Side-chain swaps in a nanobody against a rhodanese-like protein

The target was a rhodanese-like domain-containing protein from Lacticaseibacillus.

Target sequence: MTRRYKQYGGEIDGAQFEETMRKAQVIDLRESRDFHKSHVMGARNVPYSQFKEKIVGLRKDLPIYMYDMTGAVSLRAARRFQKAGFTQIYWLKNGFDQWSGKTKSDRH

Starting nanobody, numbered sequentially along the chain: QVQLQESGGGLVQAGGSLRLSCAASGSVTSNDVMGWYRQAPGKQREFVAISYKTLTLYAGSVKGRFTISRDNAKNTVYLQMNSLEPEDTAVYYCNVETKRGEYWGQGTQVTVSA

A model of the two together, with the target as the first chain:
Amino acid sequence: MTRRYKQYGGEIDGAQFEETMRKAQVIDLRESRDFHKSHVMGARNVPYSQFKEKIVGLRKDLPIYMYDMTGAVSLRAARRFQKAGFTQIYWLKNGFDQWSGKTKSDRH
Amino acid sequence: QVQLQESGGGLVQAGGSLRLSCAASGSVTSNDVMGWYRQAPGKQREFVAISYKTLTLYAGSVKGRFTISRDNAKNTVYLQMNSLEPEDTAVYYCNVETKRGEYWGQGTQVTVSA
Repeated sequence: MTRRYKQYGGEIDGAQFEETMRKAQVIDLRESRDFHKSHVMGARNVPYSQFKEKIVGLRKDLPIYMYDMTGAVSLRAARRFQKAGFTQIYWLKNGFDQWSGKTKSDRH
Repeated sequence: QVQLQESGGGLVQAGGSLRLSCAASGSVTSNDVMGWYRQAPGKQREFVAISYKTLTLYAGSVKGRFTISRDNAKNTVYLQMNSLEPEDTAVYYCNVETKRGEYWGQGTQVTVSA
């Protein structure tokens, strides 16, 4: 397990994520129920359980900013994005659980 | 208020290199996002690269050829452009995003001849 940050990006903190995220495709890896309850403003839901299907519409020439609940799945997802041809892949340190930026609910 | 001055543009043959500089004056700190955009004739202005603290991001068309760097002591951002192609011909603009707003330089012309 060497040089993974240099090969395809790496883990970034909340400030880095929030201040630069509009230049990226923001991806919520959680299941749809968690996404609809509350998610990062501007995120698209790509549940890790449906990863292969749901990444088809993403642009490989734009950076990926992804998160899960705690960060536990993100490294595995990063390796799958890299295999699929994405070259700038970043994930939120400590996941959505520690996110302090703007959020959206699909309300009700 | 922020003022931005680009330099380093010019004519270069395909395969060549150029280094752009952008000096910022006024209220710019290490917590502001600095970057480069470009606009070719008849096209929309497009993102090239940004720098925020230790994070750098690139447009896919320049990744691996261009390198953004930043000297926070001088409030200056650089763009090292290698392996230039005619498609890189554009006016290159420096950009700073702060809590108070977004600021642009006047641009510097880069022309890459075949």

All structures and outcomes were computed rather than measured, with each effect judged by comparing predicted interfaces.

The first candidate carried the nanobody swaps Thr56→Asn in CDR2 and Glu97→Leu in CDR3, and it greatly underperformed the starting design in silico. Thr56 had made a backbone hydrogen bond to target Tyr90, and Glu97 a salt bridge with target Arg22. Leucine may have been too greasy for a site beside an arginine, but no reliable complex was predicted, and neither swap could be singled out.

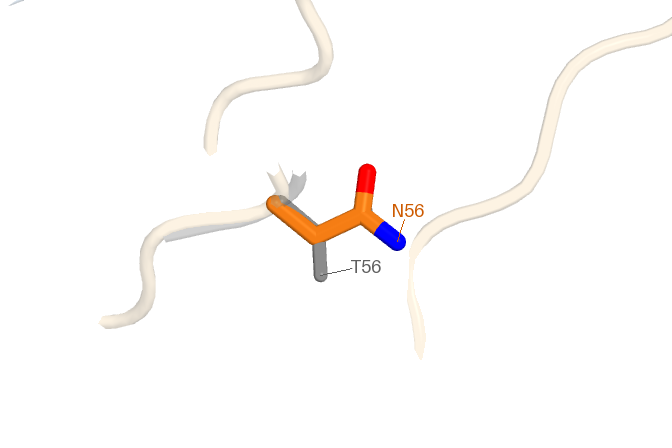
Thr56→Asn overlaid on the earlier pose, with the old side chain gray and the new one orange; target residues, blue in close-ups, are too distant to be drawn here. Dashes in these pictures mark polar contacts in a single prediction; the discussion ignores those that don't recur across predictions.

Leu55→Lys with Tyr58→Phe, both in CDR2, also fell far below the starting design. Leu55 had nestled against target Ile12, Gln16, Thr20 and Tyr90, while the backbone of Tyr58 bonded to target Gln88. The new contacts were uncertain, but putting a charge into the partly hydrophobic site around Leu55 was a plausible cost.

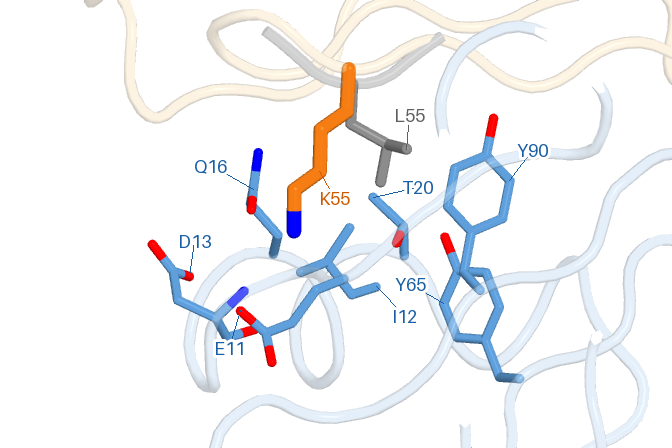
Leu55→Lys overlaid on the earlier pose, with target Ile12, Gln16, Thr20 and Tyr90.

Combining Tyr52→Arg and Tyr58→Asn in CDR2 gave a candidate that underperformed by a wide margin. The ring of Tyr52 had lain across Gln16, Glu19 and Thr20 on a target helix. Arginine might in principle pair with that glutamate, yet no convincing arrangement emerged, perhaps because a flexible, charged chain covers a helix less well than a flat ring.

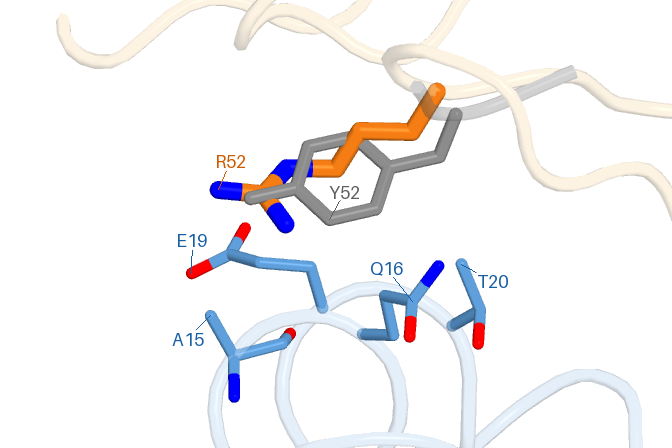
Tyr52→Arg overlaid on the earlier pose, with target Ala15, Gln16, Glu19 and Thr20.

With Tyr52→Phe and the CDR3 swap Lys99→Leu, the nanobody underperformed the starting design. Phenylalanine retained the ring that had rested on the target helix, and Lys99 had made no lasting contact with the target. The old contacts therefore did not explain the decline, and the new ones could not be established.

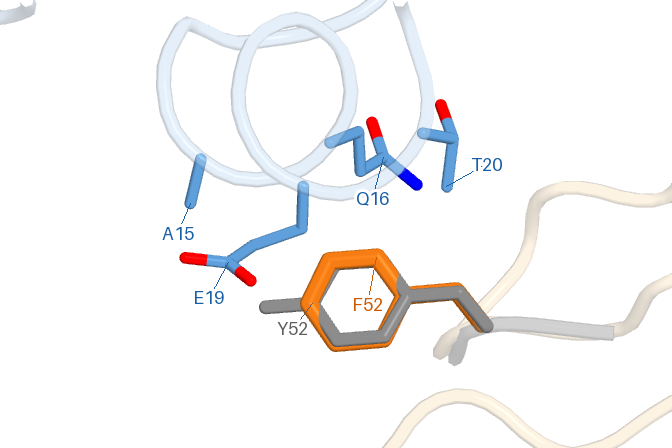
Tyr52→Phe beside target Ala15, Gln16, Glu19 and Thr20.

The CDR2 pair Ile50→Phe and Ala59→Val fared far worse in silico. Ile50 had rested on target Thr20, and Ala59 had only grazed target Asp61. Both swaps added bulk, so crowding was a reasonable suspicion, although the modelled complex was too uncertain to show it.

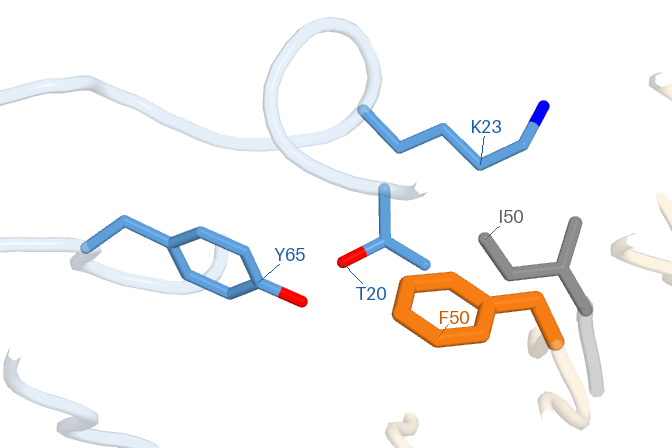
Ile50→Phe beside target Thr20, Lys23 and Tyr65.

Next came Tyr52→Met with Tyr58→Gly, which underperformed the starting design and had no dependable placement on the target. Methionine is hydrophobic but lacks the flat face that Tyr52 had presented to the target helix. Glycine could still offer a backbone bond to target Gln88, but its flexibility may have loosened that stretch of CDR2.

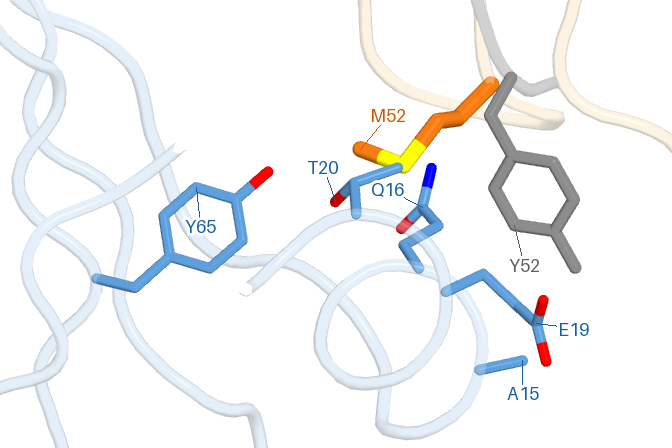
Tyr52→Met overlaid on the earlier pose, with target Gln16, Glu19, Thr20 and Tyr65.

A candidate bearing Tyr52→Phe and Thr54→Ser in CDR2 outperformed the starting design in silico and became the best design so far. Phe52 kept the packing against target Gln16, Glu19 and Thr20 and also reached target Ala15. Ser54 preserved the hydrogen bond that threonine had made to target Gln16. Each swap thus trimmed a small group while retaining the ring or hydroxyl suited to its contact. Since Phe52 had also appeared in a losing pair, its partner swap evidently mattered. Both changes were carried forward.

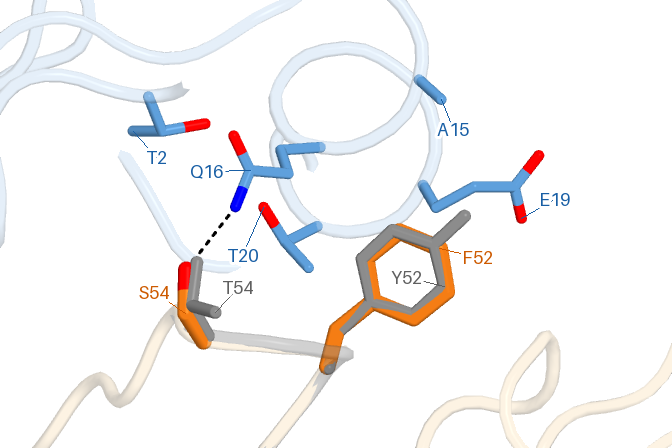
Tyr52→Phe and Thr54→Ser beside target Thr2, Ala15, Gln16, Glu19 and Thr20.

Adding Ser54→Ile and the CDR3 swap Glu102→Gln made the nanobody greatly underperform the best design so far. Isoleucine had no hydroxyl to replace the bond from Ser54 to target Gln16, and glutamine lacked the charge with which Glu102 had formed a salt bridge to target Arg22. Either loss could have contributed, and no trustworthy complex was available to separate them.

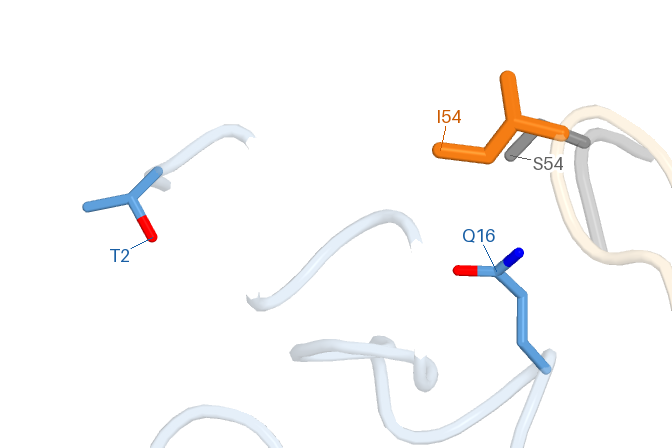
Ser54→Ile beside target Thr2 and Gln16.

Val33→Phe in CDR1, together with Tyr58→Phe, produced another steep drop. Val33 had just brushed target Glu19 and Thr20, and Tyr58 had reached target Gln88 through its backbone. A light contact does not guarantee room for a ring, and Phe33 may have crowded the helix, though its position remained unresolved.

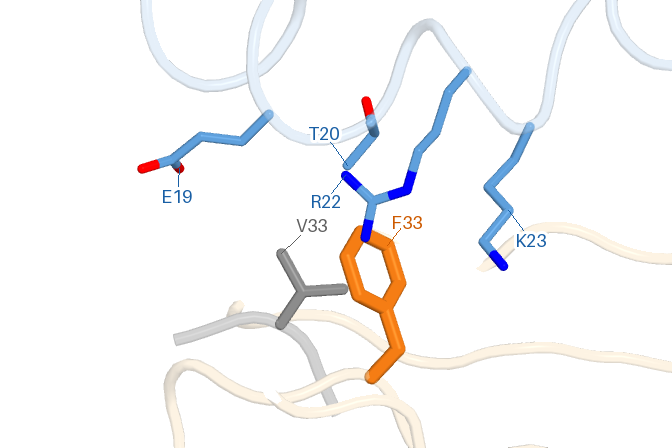
Val33→Phe beside target Glu19, Thr20, Arg22 and Lys23.

The candidate with Leu55→Phe and Tyr58→Leu underperformed heavily in silico, with no clear binding mode. Position 55 stayed hydrophobic, but the site formed by target Ile12, Gln16, Thr20 and Tyr90 may have suited the shape of leucine better than a broad ring. The loss of the aromatic side chain at position 58 was another possible cause.

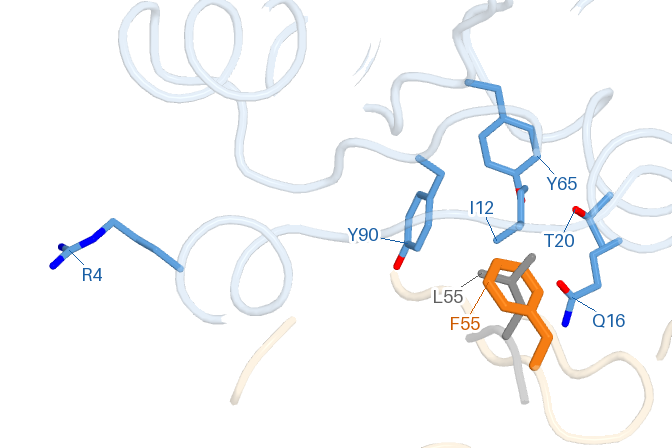
Leu55→Phe beside target Ile12, Gln16, Thr20, Tyr65 and Tyr90.

Leu57→Lys and Tyr58→Arg, adjacent in CDR2, left the nanobody far behind the best design so far. Leu57 had sat against target Pro63, Tyr65 and Tyr90, whose rings offer a natural surface for a nonpolar side chain. Neighbouring positive charges probably suited this patch poorly, although the prediction could not place them.

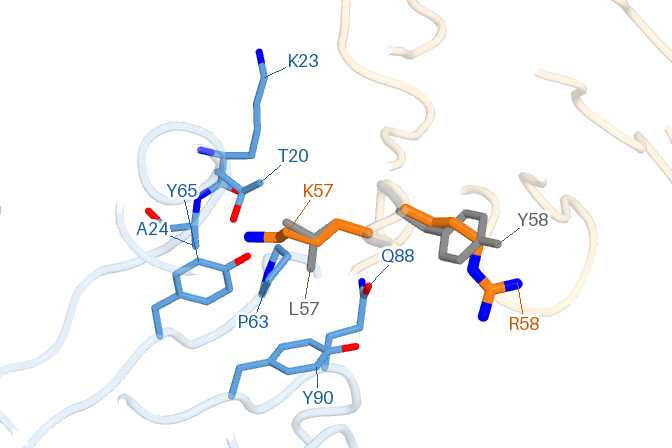
Leu57→Lys and Tyr58→Arg overlaid on the earlier pose, with target Pro63, Tyr65, Gln88 and Tyr90.

Pairing Ser54→Pro with Leu57→Ala likewise led to severe underperformance and an ill-defined complex. Proline removed the hydroxyl available to target Gln16 and constrained the loop backbone. Alanine was probably too short to cover target Pro63, Tyr65 and Tyr90 as leucine had.

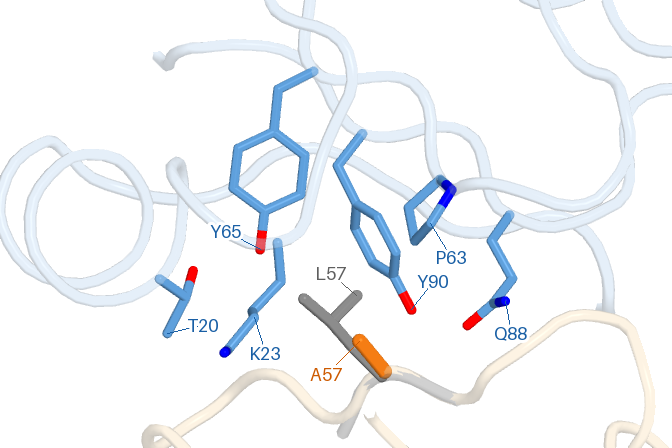
Leu57→Ala overlaid on the earlier pose, with target Lys23, Pro63, Tyr65 and Tyr90.

When Phe52→Asn was combined with Thr56→Tyr, the candidate did far worse in silico. A small polar amide replaced the ring that had covered target Ala15, Gln16, Glu19 and Thr20, which likely sacrificed packing. Tyrosine also added bulk where the backbone of Thr56 had bonded to target Tyr90. Neither new side chain could be located with confidence.

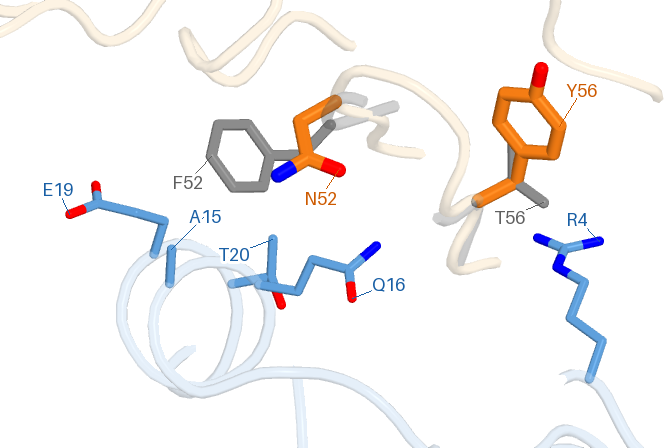
Thr56→Tyr and Phe52→Asn overlaid on the earlier pose, with target Arg4, Ala15, Gln16, Glu19 and Thr20.

Thr56→Asn with Tyr58→Phe outperformed the best design so far, and both swaps were kept. Phe58 maintained the backbone hydrogen bond to target Gln88, which needs no tyrosine hydroxyl. Asn56 only skimmed target Gln88 and Tyr90, whereas threonine had made a backbone bond to the latter, so the contacts did not account for the gain. Both swaps had earlier appeared in losing pairs, which suggested that those losses owed more to their partners or to the surrounding sequence.

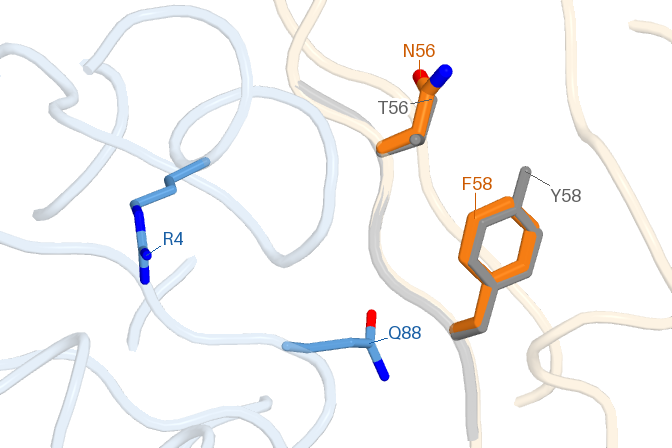
Thr56→Asn and Tyr58→Phe beside target Arg4 and Gln88.

On this new background, Lys53→Leu in CDR2 and Glu97→Asp underperformed by a large margin. Lys53 had bonded to target Gln16 through its backbone, and Glu97 had paired with target Arg22. Leucine retains the backbone groups and aspartate the charge, though on a shorter arm. With no credible complex to inspect, the cause remained open.

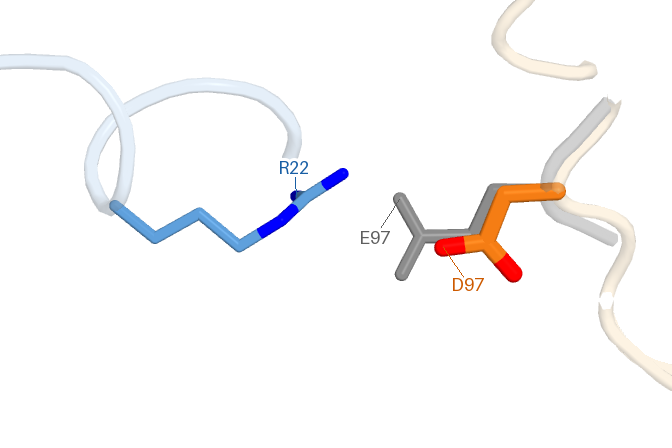
Glu97→Asp overlaid on the earlier pose, with target Arg22.

The following candidate combined the reversal Phe52→Tyr with Ala59→Ser, and it underperformed in silico. Tyrosine lay on target Gln16, Glu19 and Thr20 just as phenylalanine had. Ser59 kept the glancing contact with target Asp61 and added an equally faint one with target Gln88. Burying extra hydroxyls without new hydrogen bonds may have carried a cost, but such similar contacts gave no firm explanation.

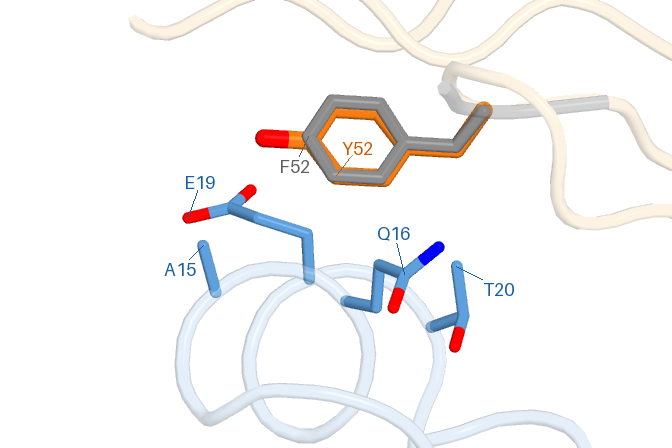
Phe52→Tyr beside target Ala15, Gln16, Glu19 and Thr20.

Phe52→Asp with Leu55→Gly fell far short of the best design so far, and the chains found no well-supported fit. The swaps stripped away nonpolar side chains that had both leaned on target Gln16 and Thr20. Aspartate may also have been repelled by target Glu19, while glycine left no side chain to meet target Ile12 and Tyr90.

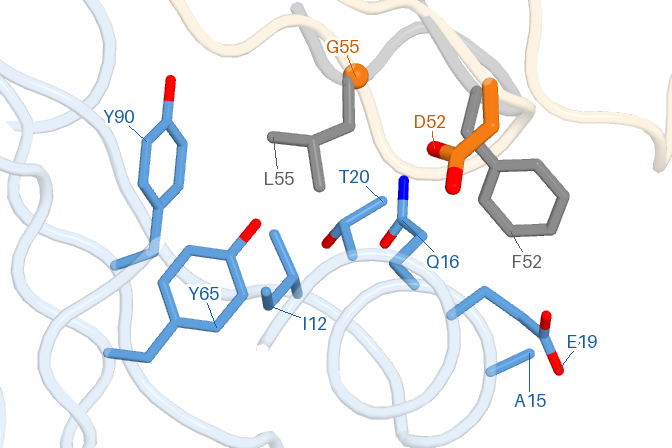
Leu55→Gly and Phe52→Asp overlaid on the earlier pose, with target Ile12, Gln16, Glu19, Thr20 and Tyr90.

With Ile50→Leu and Glu97→Asn, the nanobody outperformed the best design so far in silico, and both swaps were retained. Leu50 rested on target Thr20 as isoleucine had, whereas Asn97 gave up the salt bridge to target Arg22 and made no persistent contact. Elsewhere, Phe52 gained a backbone hydrogen bond to target Gln16, Leu57 gained packing against target Lys23, and Leu55 lost contact with target Ile12. CDR2 may have settled a little differently against the helix, though neither swap could take the credit alone. The salt bridge was dispensable here, so its loss alone was a doubtful explanation for the earlier results at position 97.

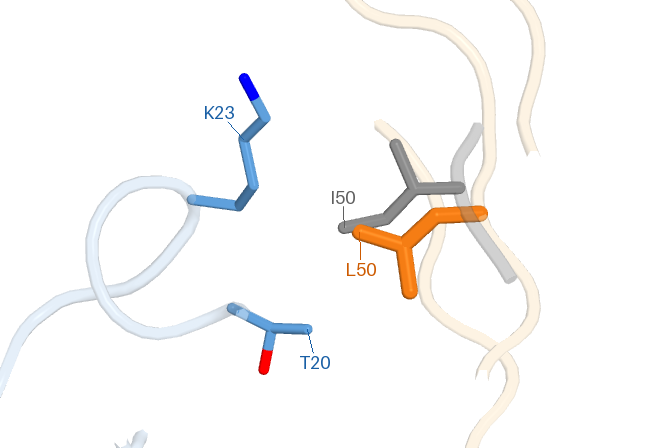
Ile50→Leu beside target Thr20 and Lys23.

That candidate was the best overall. Carrying Ile50→Leu, Tyr52→Phe, Thr54→Ser, Thr56→Asn, Tyr58→Phe and Glu97→Asn, it far outperformed the starting design in silico, and its interface was predicted with confidence.

Final nanobody: QVQLQESGGGLVQAGGSLRLSCAASGSVTSNDVMGWYRQAPGKQREFVALSFKSLNLFAGSVKGRFTISRDNAKNTVYLQMNSLEPEDTAVYYCNVNTKRGEYWGQGTQVTVSA

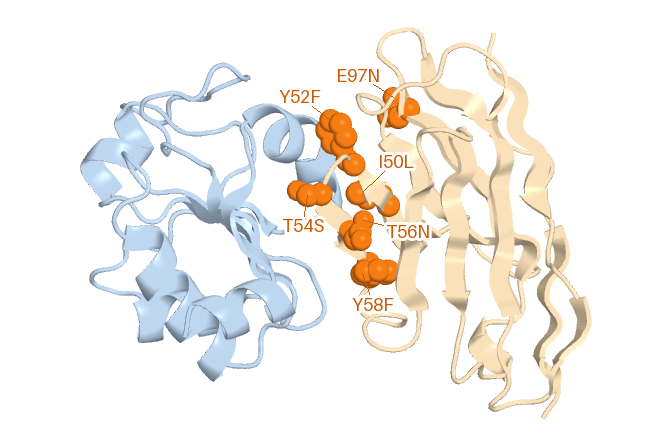
The whole final complex, with the target pale blue, the nanobody pale orange and the side chains that differ from the start shown as orange spheres.

For this target, the predictions favored an interface carried by CDR2, with nonpolar side chains of closely matched size. Nanobody Leu50 and Phe52 covered the target helix around Gln16, Glu19 and Thr20. Leu55 bridged that helix and target Tyr90, and Leu57 lay against target Lys23, Pro63, Tyr65 and Tyr90. A small hydroxyl side chain at position 54 supplied a hydrogen bond to target Gln16.

Backbone hydrogen bonds completed the modelled fit, joining nanobody Phe52, Asn56, Phe58 and Gly60 to target Gln16, Tyr90, Gln88 and Asp61, respectively. In the framework, which was never varied, Tyr37 and Phe47 held target Lys23, and Lys63 rested on target Gln88. Nanobody position 97 could be neutral and polar.

Because every swap came in a pair, the cautions were inferences. The predictions disfavored candidates with charged or much smaller residues at nanobody positions 52, 55 and 57, phenylalanine at 33, 50 or 55, or isoleucine or proline at 54. They favored modest changes that preserved the ring at 52, the hydroxyl at 54 and the leucines at 55 and 57.